Biochemist: The target is a bacterial prolyl aminopeptidase.

Target sequence: MSAVAEGFVPFRGYRTWYRVVGNGEESGKLPLLTVHGGPGASSDYLAPLEAIATTGRRVIFYDQLGGAGRSDQPSDPSLWTVDLYKDELATVLRALGLGRYHLLGSSWGGMLGMEHALTQPGGLASLVIASSPASMRQWVTEANRLRADLPVEVNETLLRHEAAGTTSDAEYQEAMLVFYRRHVCRLDPWPDCVTRTFARLEQHPEVYNTMNGPSEFFVTGTLKDWDIIRRLPEIRVPTLVISGEFDEATPAINRTVHEGIAGSESVILDGCSHMAFVEKPGEYAEIVDRFLGRVEAAIPARR

Starting minibinder sequence: FYILIKQLAKSSSPGGEADPESEEDIREAYRELRSPEEARELLRAFMRYYEEYERRGGTDFREAFVEFIRRRRSQ

Predicted structure:
């Protein structure tokens, strides 16, 4: 069993919560910082990635400010910007003394991870982009294509409630569960880490509502025009692009990111969706850990 | 909240064995909800309970929910 420690990092007069699994790194290994999605969820659903600590590196989780997790939750929608979250990520790295590190970003967290890599940070050894777009327009296009493949009565129920503004109704949420079971997490029942993540988000949706908007199918928030496809070639670190076969971050989205980042690797996990690290935790951890190990082996020994 | 209650009602112990008493407690709590607002208030109360549950070393989200429901039903 790996050691666990938690704490808070000061950030802009607030507190950012973090959790570290593992005691340190074996010779030649680097810590892995994980970055949760939403935007505005919590790190709870990333918990299966803890298994990567068993191979001799720390795995670090943090809850982004204002989100649904254990960090402070000031009610000020004007705070929730890409630039704020880039600053927070840099602050966490500095406060935890992470001079060299790998970064894995899930969904929005992968968008943030790419934004971080575009600043050309000296300490970033590799980037794992998990189920993340490089364009919110492509994200919305693919989400609506997937919605069109749902049973017709499910799709009609979604559309009816969206038009009526009644998306809180049990009928709407049952219809959304069909989409979620296909493209977000294909396990039934959902593991506790997934259920807990959605429970938290239900209670504190301000960041999600501000940056994304009301649903997966139309992004009306501040991320609506976010697009870094033309900047992907500026990402120079070794990169793994990983997603599920049925992921809402579809194989087409994976391909766009992979083709934009020179020398990157691409993996599509059979039978998995958006939370492949929950759906096939052993296989996922092994793929990621092997990638990190290949990067580490390629780093020249410092003498 | 409805999705979350439905997911919790389907859960079994880590050994894969069902706990019919726990499932019935959860289903009864769901049947008592009369509106989405009541479901949100129940979830809010539970999440506060869960934070305390975690502080005293608890780790099982479903067990915490069952415990919470039973305490509310007893008074």
């Amino acid at each position: 069993m790996s050691a666990v420690a938690e704490g808070f990092v000061p950030f802009r007069g607030y507190r950012t919560w973090y959790r570290v699994v593992g005691n340190g790194e074996e010779s030649g290994k680097l810590p892995l910082l994980t970055v949760h999605g939403g935007p505005g969820a919590s790190s709870d659903y990333l918990a299966p990635l803890e298994a990567i600590a068993t191979t001799g590196r720390r795995v670090i989780f943090y809850d982004q400010l204002g989100g649904a997790g254990r960090s402070d939750q000031p009610s000020d929608p004007s705070l929730w910007t890409v630039d704020l979250y880039k600053d927070e990520l840099a602050t966490v790295l500095r406060a935890l003394g992470l001079g060299r590190y790998h970064l894995l970003g899930s969904s929005w967290g992968g968008m943030l991870g790419m934004e971080h890599a575009l600043t050309q940070p000296g300490g970033l050894a590799s980037l794992v982009i998990a189920s993340s777009p490089a364009s919110m327009r492509q994200w919305v296009t693919e989400a609506n294509r997937l919605r069109a493949d749902l049973p017709v009565e499910v799709n009609e129920t979604l559309l009816r409630h969206e038009a009526a503004g009644t998306t809180s109704d049990a009928e709407y949420q049952e219809a959304m569960l069909v989409f979620y079971r296909r493209h977000v997490c294909r396990l039934d029942p959902w593991p506790d880490c997934v259920t807990r993540t959605f429970a938290r988000l239900e209670q504190h949706p301000e960041v999600y509502n501000t940056m994304n908007g009301p649903s997966e199918f139309f992004v009306t928030g501040t991320l609506k025009d976010w697009d870094i496809i033309r900047r992907l070639p500026e990402i120079r670190v070794p990169t793994l692009v990983i997603s599920g076969e049925f992921d809402e971050a579809t194989p087409a989205i994976n391909r766009t990111v992979h083709e934009g980042i020179a020398g990157s690797e691409s993996v599509i996990l059979d039978g998995c969706s958006h939370m492949a690290f929950v759906e096939k935790p052993g296989e996922y951890a092994e793929i990621v850990d092997r990638f990190l190990g290949r990067v580490e082996a390629a780093i020249p020994a410092r003498r | 909240f409805y999705i979350l209650i439905k997911q919790l009602a389907k859960s079994s112990s880590p050994g894969g064995e069902a706990d019919p008493e726990s499932e019935e407690d959860i289903r009864e709590a769901y049947r008592e909800l009369r509106s989405p607002e009541e479901a949100r208030e129940l979830l809010r109360a539970f999440m506060r309970y869960y934070e305390e549950y975690e502080r005293r070393g608890g780790t099982d989200f479903r067990e915490a929910f069952v415990e919470f429901i039973r305490r509310r039903r007893s008074q």

Structural biologist: Every structure here, and every gain, loss or lack of change in binding, is a computational estimate rather than a measurement.

Biochemist: The first candidate carries L43R, in the binder's third helix. What happens?

Structural biologist: Predicted binding is stronger, making this the best design so far. L43 rests against the target's A199, E202 and Q203. Arginine gives up A199 but forms a salt bridge with E202 and a hydrogen bond with Q203, so a long, charged side chain seems to suit this polar spot. Other contacts shift too and may contribute: the binder's S11 now meets the target's P189, for example.

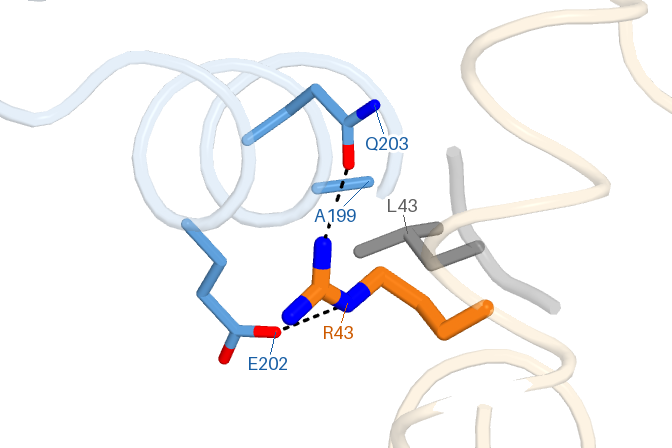
L43R beside target residues A199, E202 and Q203, with the old side chain gray, the new one orange and the target's residues blue. Each close-up shows one of several predicted models, with close polar atoms joined by dashes; the text counts only contacts that most of the models share.

Biochemist: With R43 in place, what does F61E do in the fourth helix?

Structural biologist: It is expected to reduce affinity sharply, so F61 stays. The phenylalanine lies against the target's R196, whereas the glutamate variant cannot be placed reliably on the target. Glutamate might seem a natural partner for arginine, but the site probably needs the ring's broad nonpolar surface.

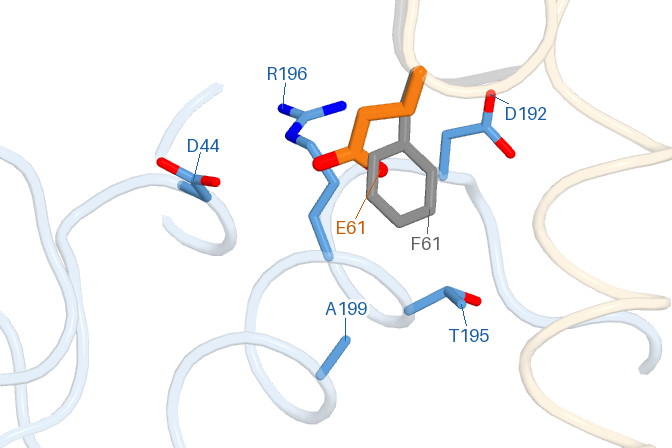
F61E overlaid on the earlier design's pose, with target residues D192, T195, R196 and A199.

Biochemist: What about E51K, in the third helix?

Structural biologist: Predicted binding is much weaker, and the substitution is dropped. E51 makes a hydrogen bond to the target's H204; with lysine, no dependable binding arrangement emerges. Reversing the charge may upset the local electrostatics, though the contacts cannot establish the cause.

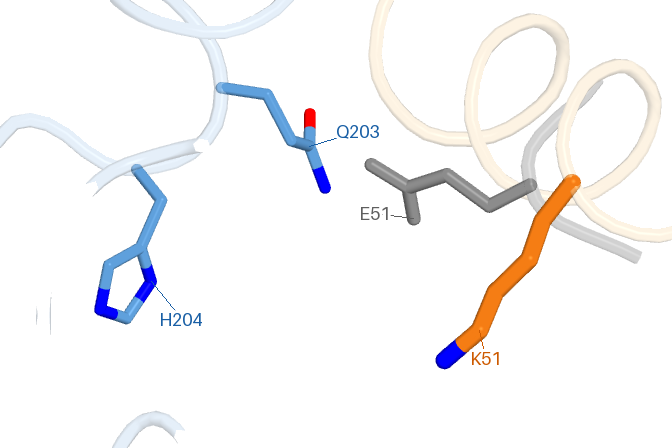
E51K with target residues Q203 and H204.

Biochemist: And E23S, in the second helix?

Structural biologist: That is expected to enhance affinity, and it joins R43 in the best design so far. Neither glutamate nor serine here touches the target consistently, so direct contacts don't explain the gain. Elsewhere, the binder's F1 gains a backbone hydrogen bond to the target's E202, and its L4 meets the target's F198. The R43 salt bridge and E51 hydrogen bond both disappear, suggesting that neither is essential.

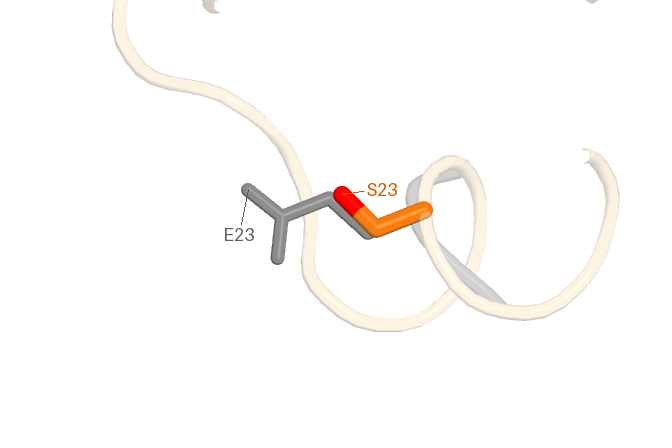
E23S with the old binder overlaid on the new pose and no target residue near enough to draw.

Biochemist: How does F61R fare on that background?

Structural biologist: Predicted binding is far weaker, so phenylalanine is kept. In the best design so far, F61 nestles among the target's D192, T195, R196 and A199, with a backbone hydrogen bond to D192. The arginine variant has no trustworthy pose. With both charges faring poorly, lost hydrophobic packing is the likelier explanation.

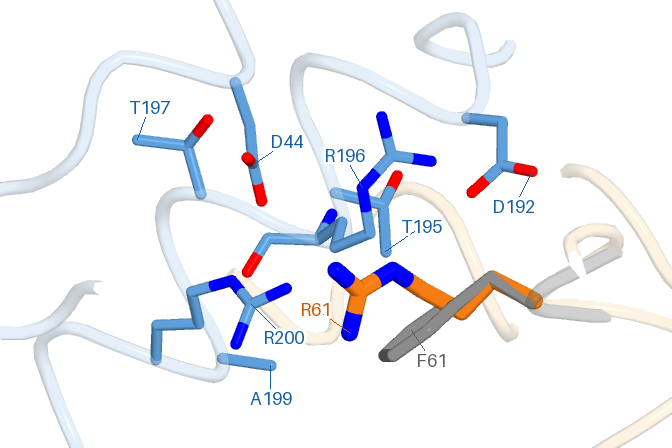
F61R superimposed on the earlier pose, with target residues including D192, T195, R196 and A199.

Biochemist: What comes of R43N, back in the third helix?

Structural biologist: A large drop in predicted affinity, so R43 remains. Arginine lies along the target's E202 and Q203 and hydrogen-bonds to Q203. Asparagine trades these contacts for a hydrogen bond to the backbone of the target's A199, while the binder's M47 and F61 lose touch with that alanine. Leucine and arginine both offer more hydrocarbon surface, which may be what asparagine lacks.

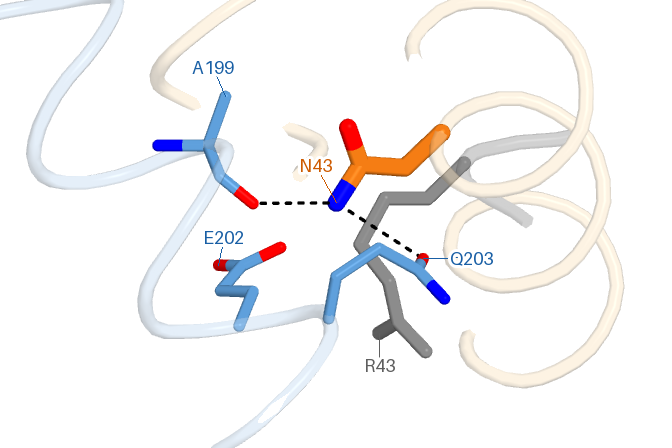
R43N with target residues A199, E202 and Q203.

Biochemist: In the first helix, what is the effect of K6F?

Structural biologist: It is expected to reduce affinity greatly and is not kept. K6 forms a salt bridge with the target's E174. Phenylalanine still touches that glutamate but cannot pair with its charge, which plausibly accounts for the loss. The binder's I3 and L4 also lose their respective contacts with the target's L177 and F198.

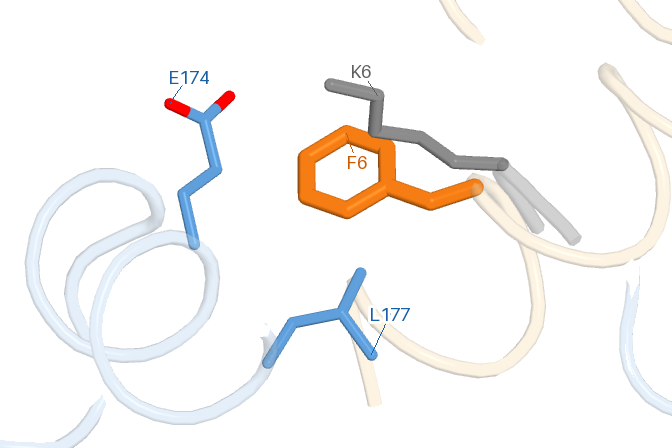
K6F with target residues E174 and L177.

Biochemist: How about D60L, in the loop before the fourth helix?

Structural biologist: Predicted binding is essentially unchanged, so D60 stays. The aspartate sits near the target's D192, another negative charge. Leucine removes that pairing but only grazes D192. Perhaps the repulsion costs little, or leucine gives up something of similar value.

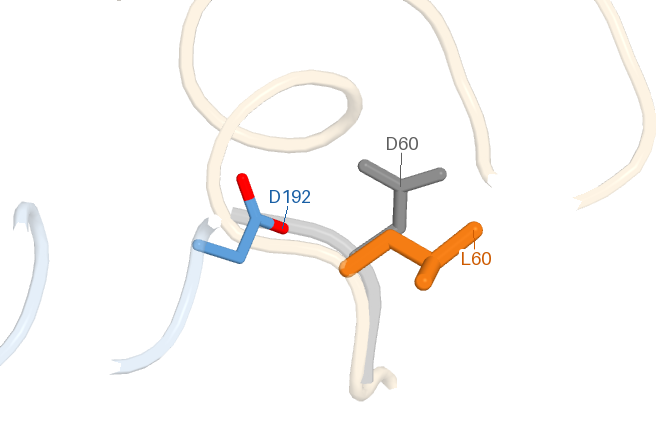
D60L with target residue D192.

Biochemist: What does K10R do in the first helix?

Structural biologist: Predicted binding is weaker, and lysine is retained. Both side chains form a salt bridge with the target's D188 and sit near its positively charged R181. Only lysine also rests on the target's P189, and the binder's S11 loses that proline too in this candidate. With charge preserved, the difference may lie in the fit against this target loop.

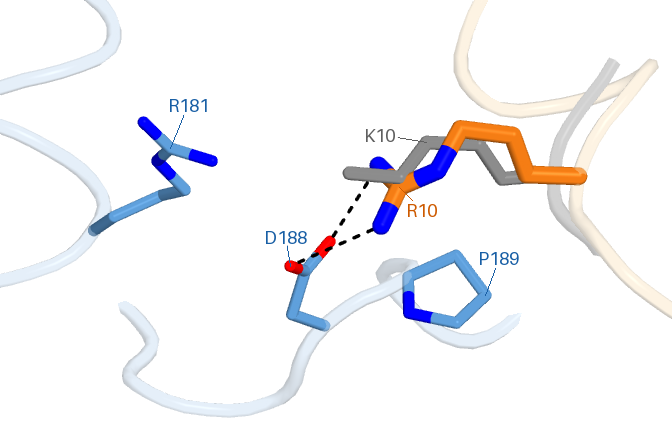
K10R with target residues R181, D188 and P189.

Biochemist: And S11Y, in the loop just after that helix?

Structural biologist: The substitution is expected to reduce affinity substantially, so it is set aside. Serine sits against the target's P189, while tyrosine contacts P191 and D192 instead. The bulky ring may not fit where serine does, and its new contacts apparently don't compensate.

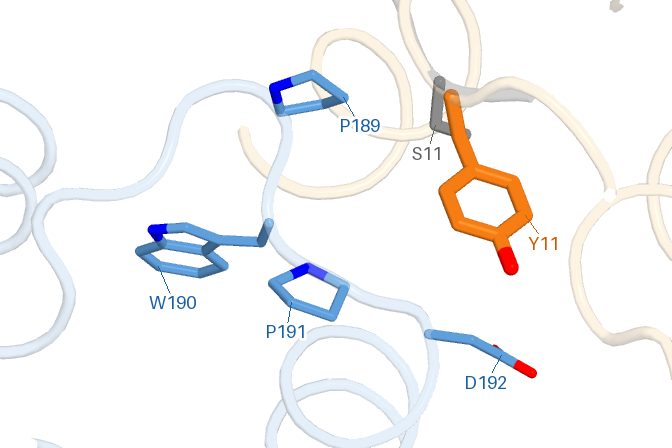
S11Y with target residues P189, W190, P191 and D192.

Biochemist: What happens with Y2F, at the start of the first helix?

Structural biologist: Predicted binding weakens, leaving Y2 in place. Tyrosine lies against the target's D169 and A170. Phenylalanine keeps both and adds packing and a backbone hydrogen bond with the target's Q173, so the contacts don't explain the decline. The tyrosine hydroxyl may simply suit these polar surroundings.

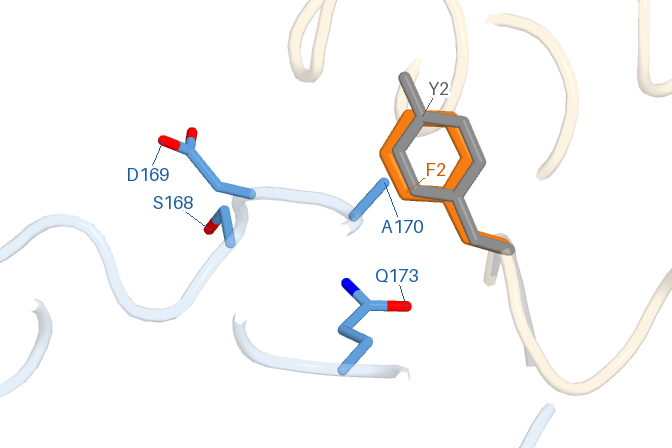
Y2F with target residues S168, D169, A170 and Q173.

Biochemist: Further along that helix, how does L8S compare?

Structural biologist: Its predicted binding is much weaker, so L8 is kept. Leucine presses against the target's T195, and the serine variant yields no reliable placement. Serine is small, polar and less favorable in a helix, so it could undermine both that contact and the binder's own fold.

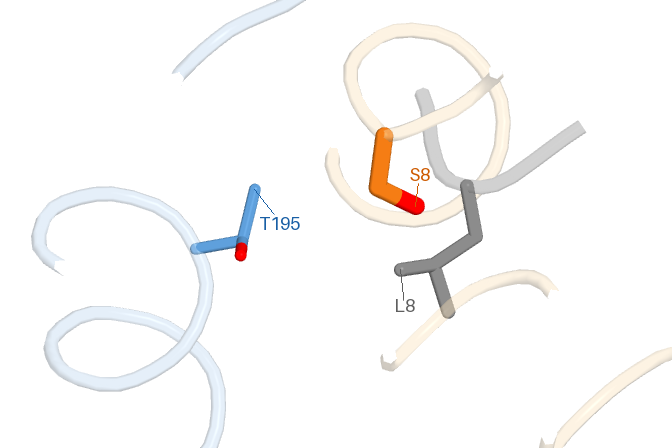
L8S with target residue T195.

Biochemist: What about F61K, in the fourth helix?

Structural biologist: It is expected to reduce affinity severely, and F61 again stays. Phenylalanine's contacts with the target's D192, T195, R196 and A199 give way to an uncertain pose. As with glutamate and arginine, a flexible, charged side chain seems unable to stand in for the ring.

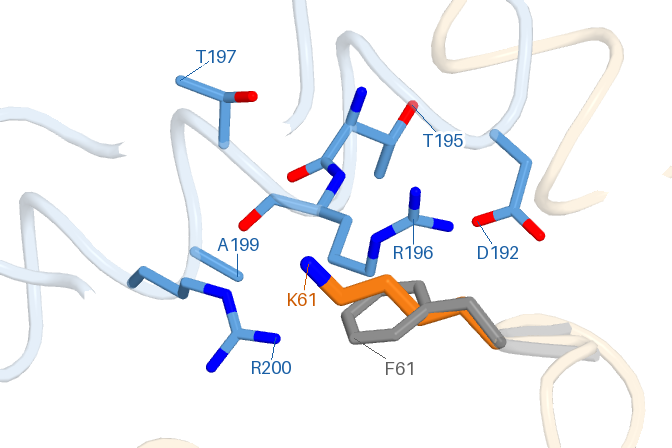
F61K overlaid on the earlier pose, with target residues including D192, T195, R196 and A199.

Biochemist: And L4I, in the first helix?

Structural biologist: Predicted binding is much stronger, and this candidate becomes the best design so far. Leucine and isoleucine touch the same target residues, T195, F198 and A199, so a change of partners is not the explanation. Isoleucine branches closer to the backbone and may fit this largely nonpolar patch more snugly.

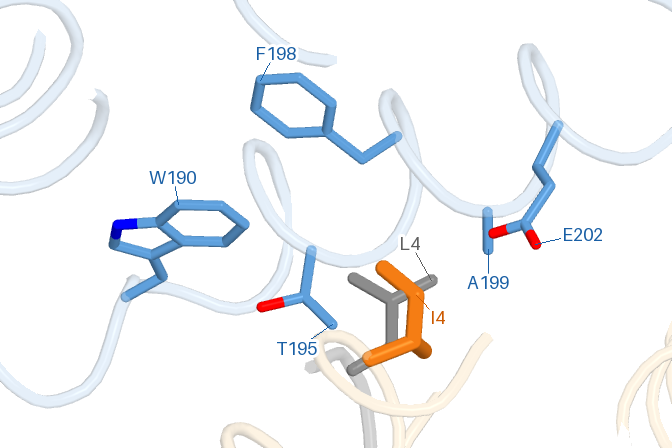
L4I with target residues W190, T195, F198, A199 and E202.

Biochemist: With I4 included, what does S74A do in the fourth helix?

Structural biologist: Predicted affinity stays about level, and the substitution is not carried forward. Neither serine nor alanine makes a lasting contact with the target, consistent with a position outside the interface.

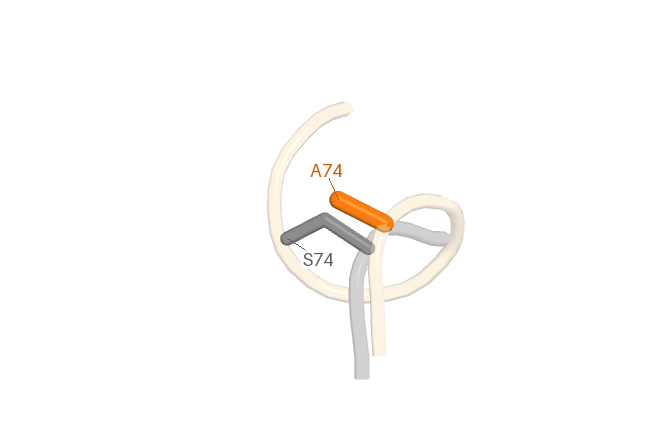
S74A, with no target residue close enough to show.

Biochemist: Which design comes out best overall?

Structural biologist: The one combining L4I, E23S and L43R, whose predicted binding is far stronger than the starting design's. Its interface is modelled with confidence, and R43 once again forms its salt bridge with the target's E202.

Final sequence: FYIIIKQLAKSSSPGGEADPESSEDIREAYRELRSPEEARELRRAFMRYYEEYERRGGTDFREAFVEFIRRRRSQ

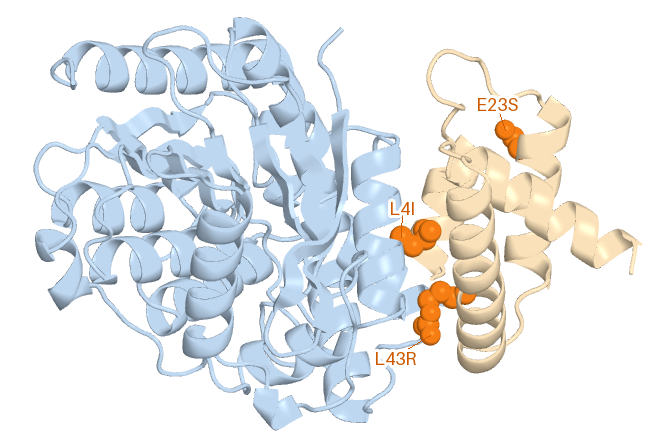
The whole final complex, with the target pale blue, the binder pale orange and side chains that differ from the start as orange spheres.

Biochemist: So what does this target want from a binder?

Structural biologist: The predictions favor a hydrophobic center against the target helix bearing T195, R196, F198 and A199. On the binder, that means isoleucine at 4, leucine at 8 and phenylalanine at 61. The binder's I3, Q7, M47 and Y50 also line the interface, though no candidate tests them.

Around that center, the predictions favor long, positive side chains facing the target's acids: K6 for E174, K10 for D188, and R43 for E202 and neighboring Q203. They also prefer tyrosine to phenylalanine at binder position 2, a small residue at 11 and, for unclear reasons, serine at 23.

They argue against charge at binder position 61, short polar residues at 8 or 43, aromatic rings at 6 or 11, and lysine at 51. Even conservative substitutions deserve individual attention, since L4I, K10R and Y2F all move predicted binding.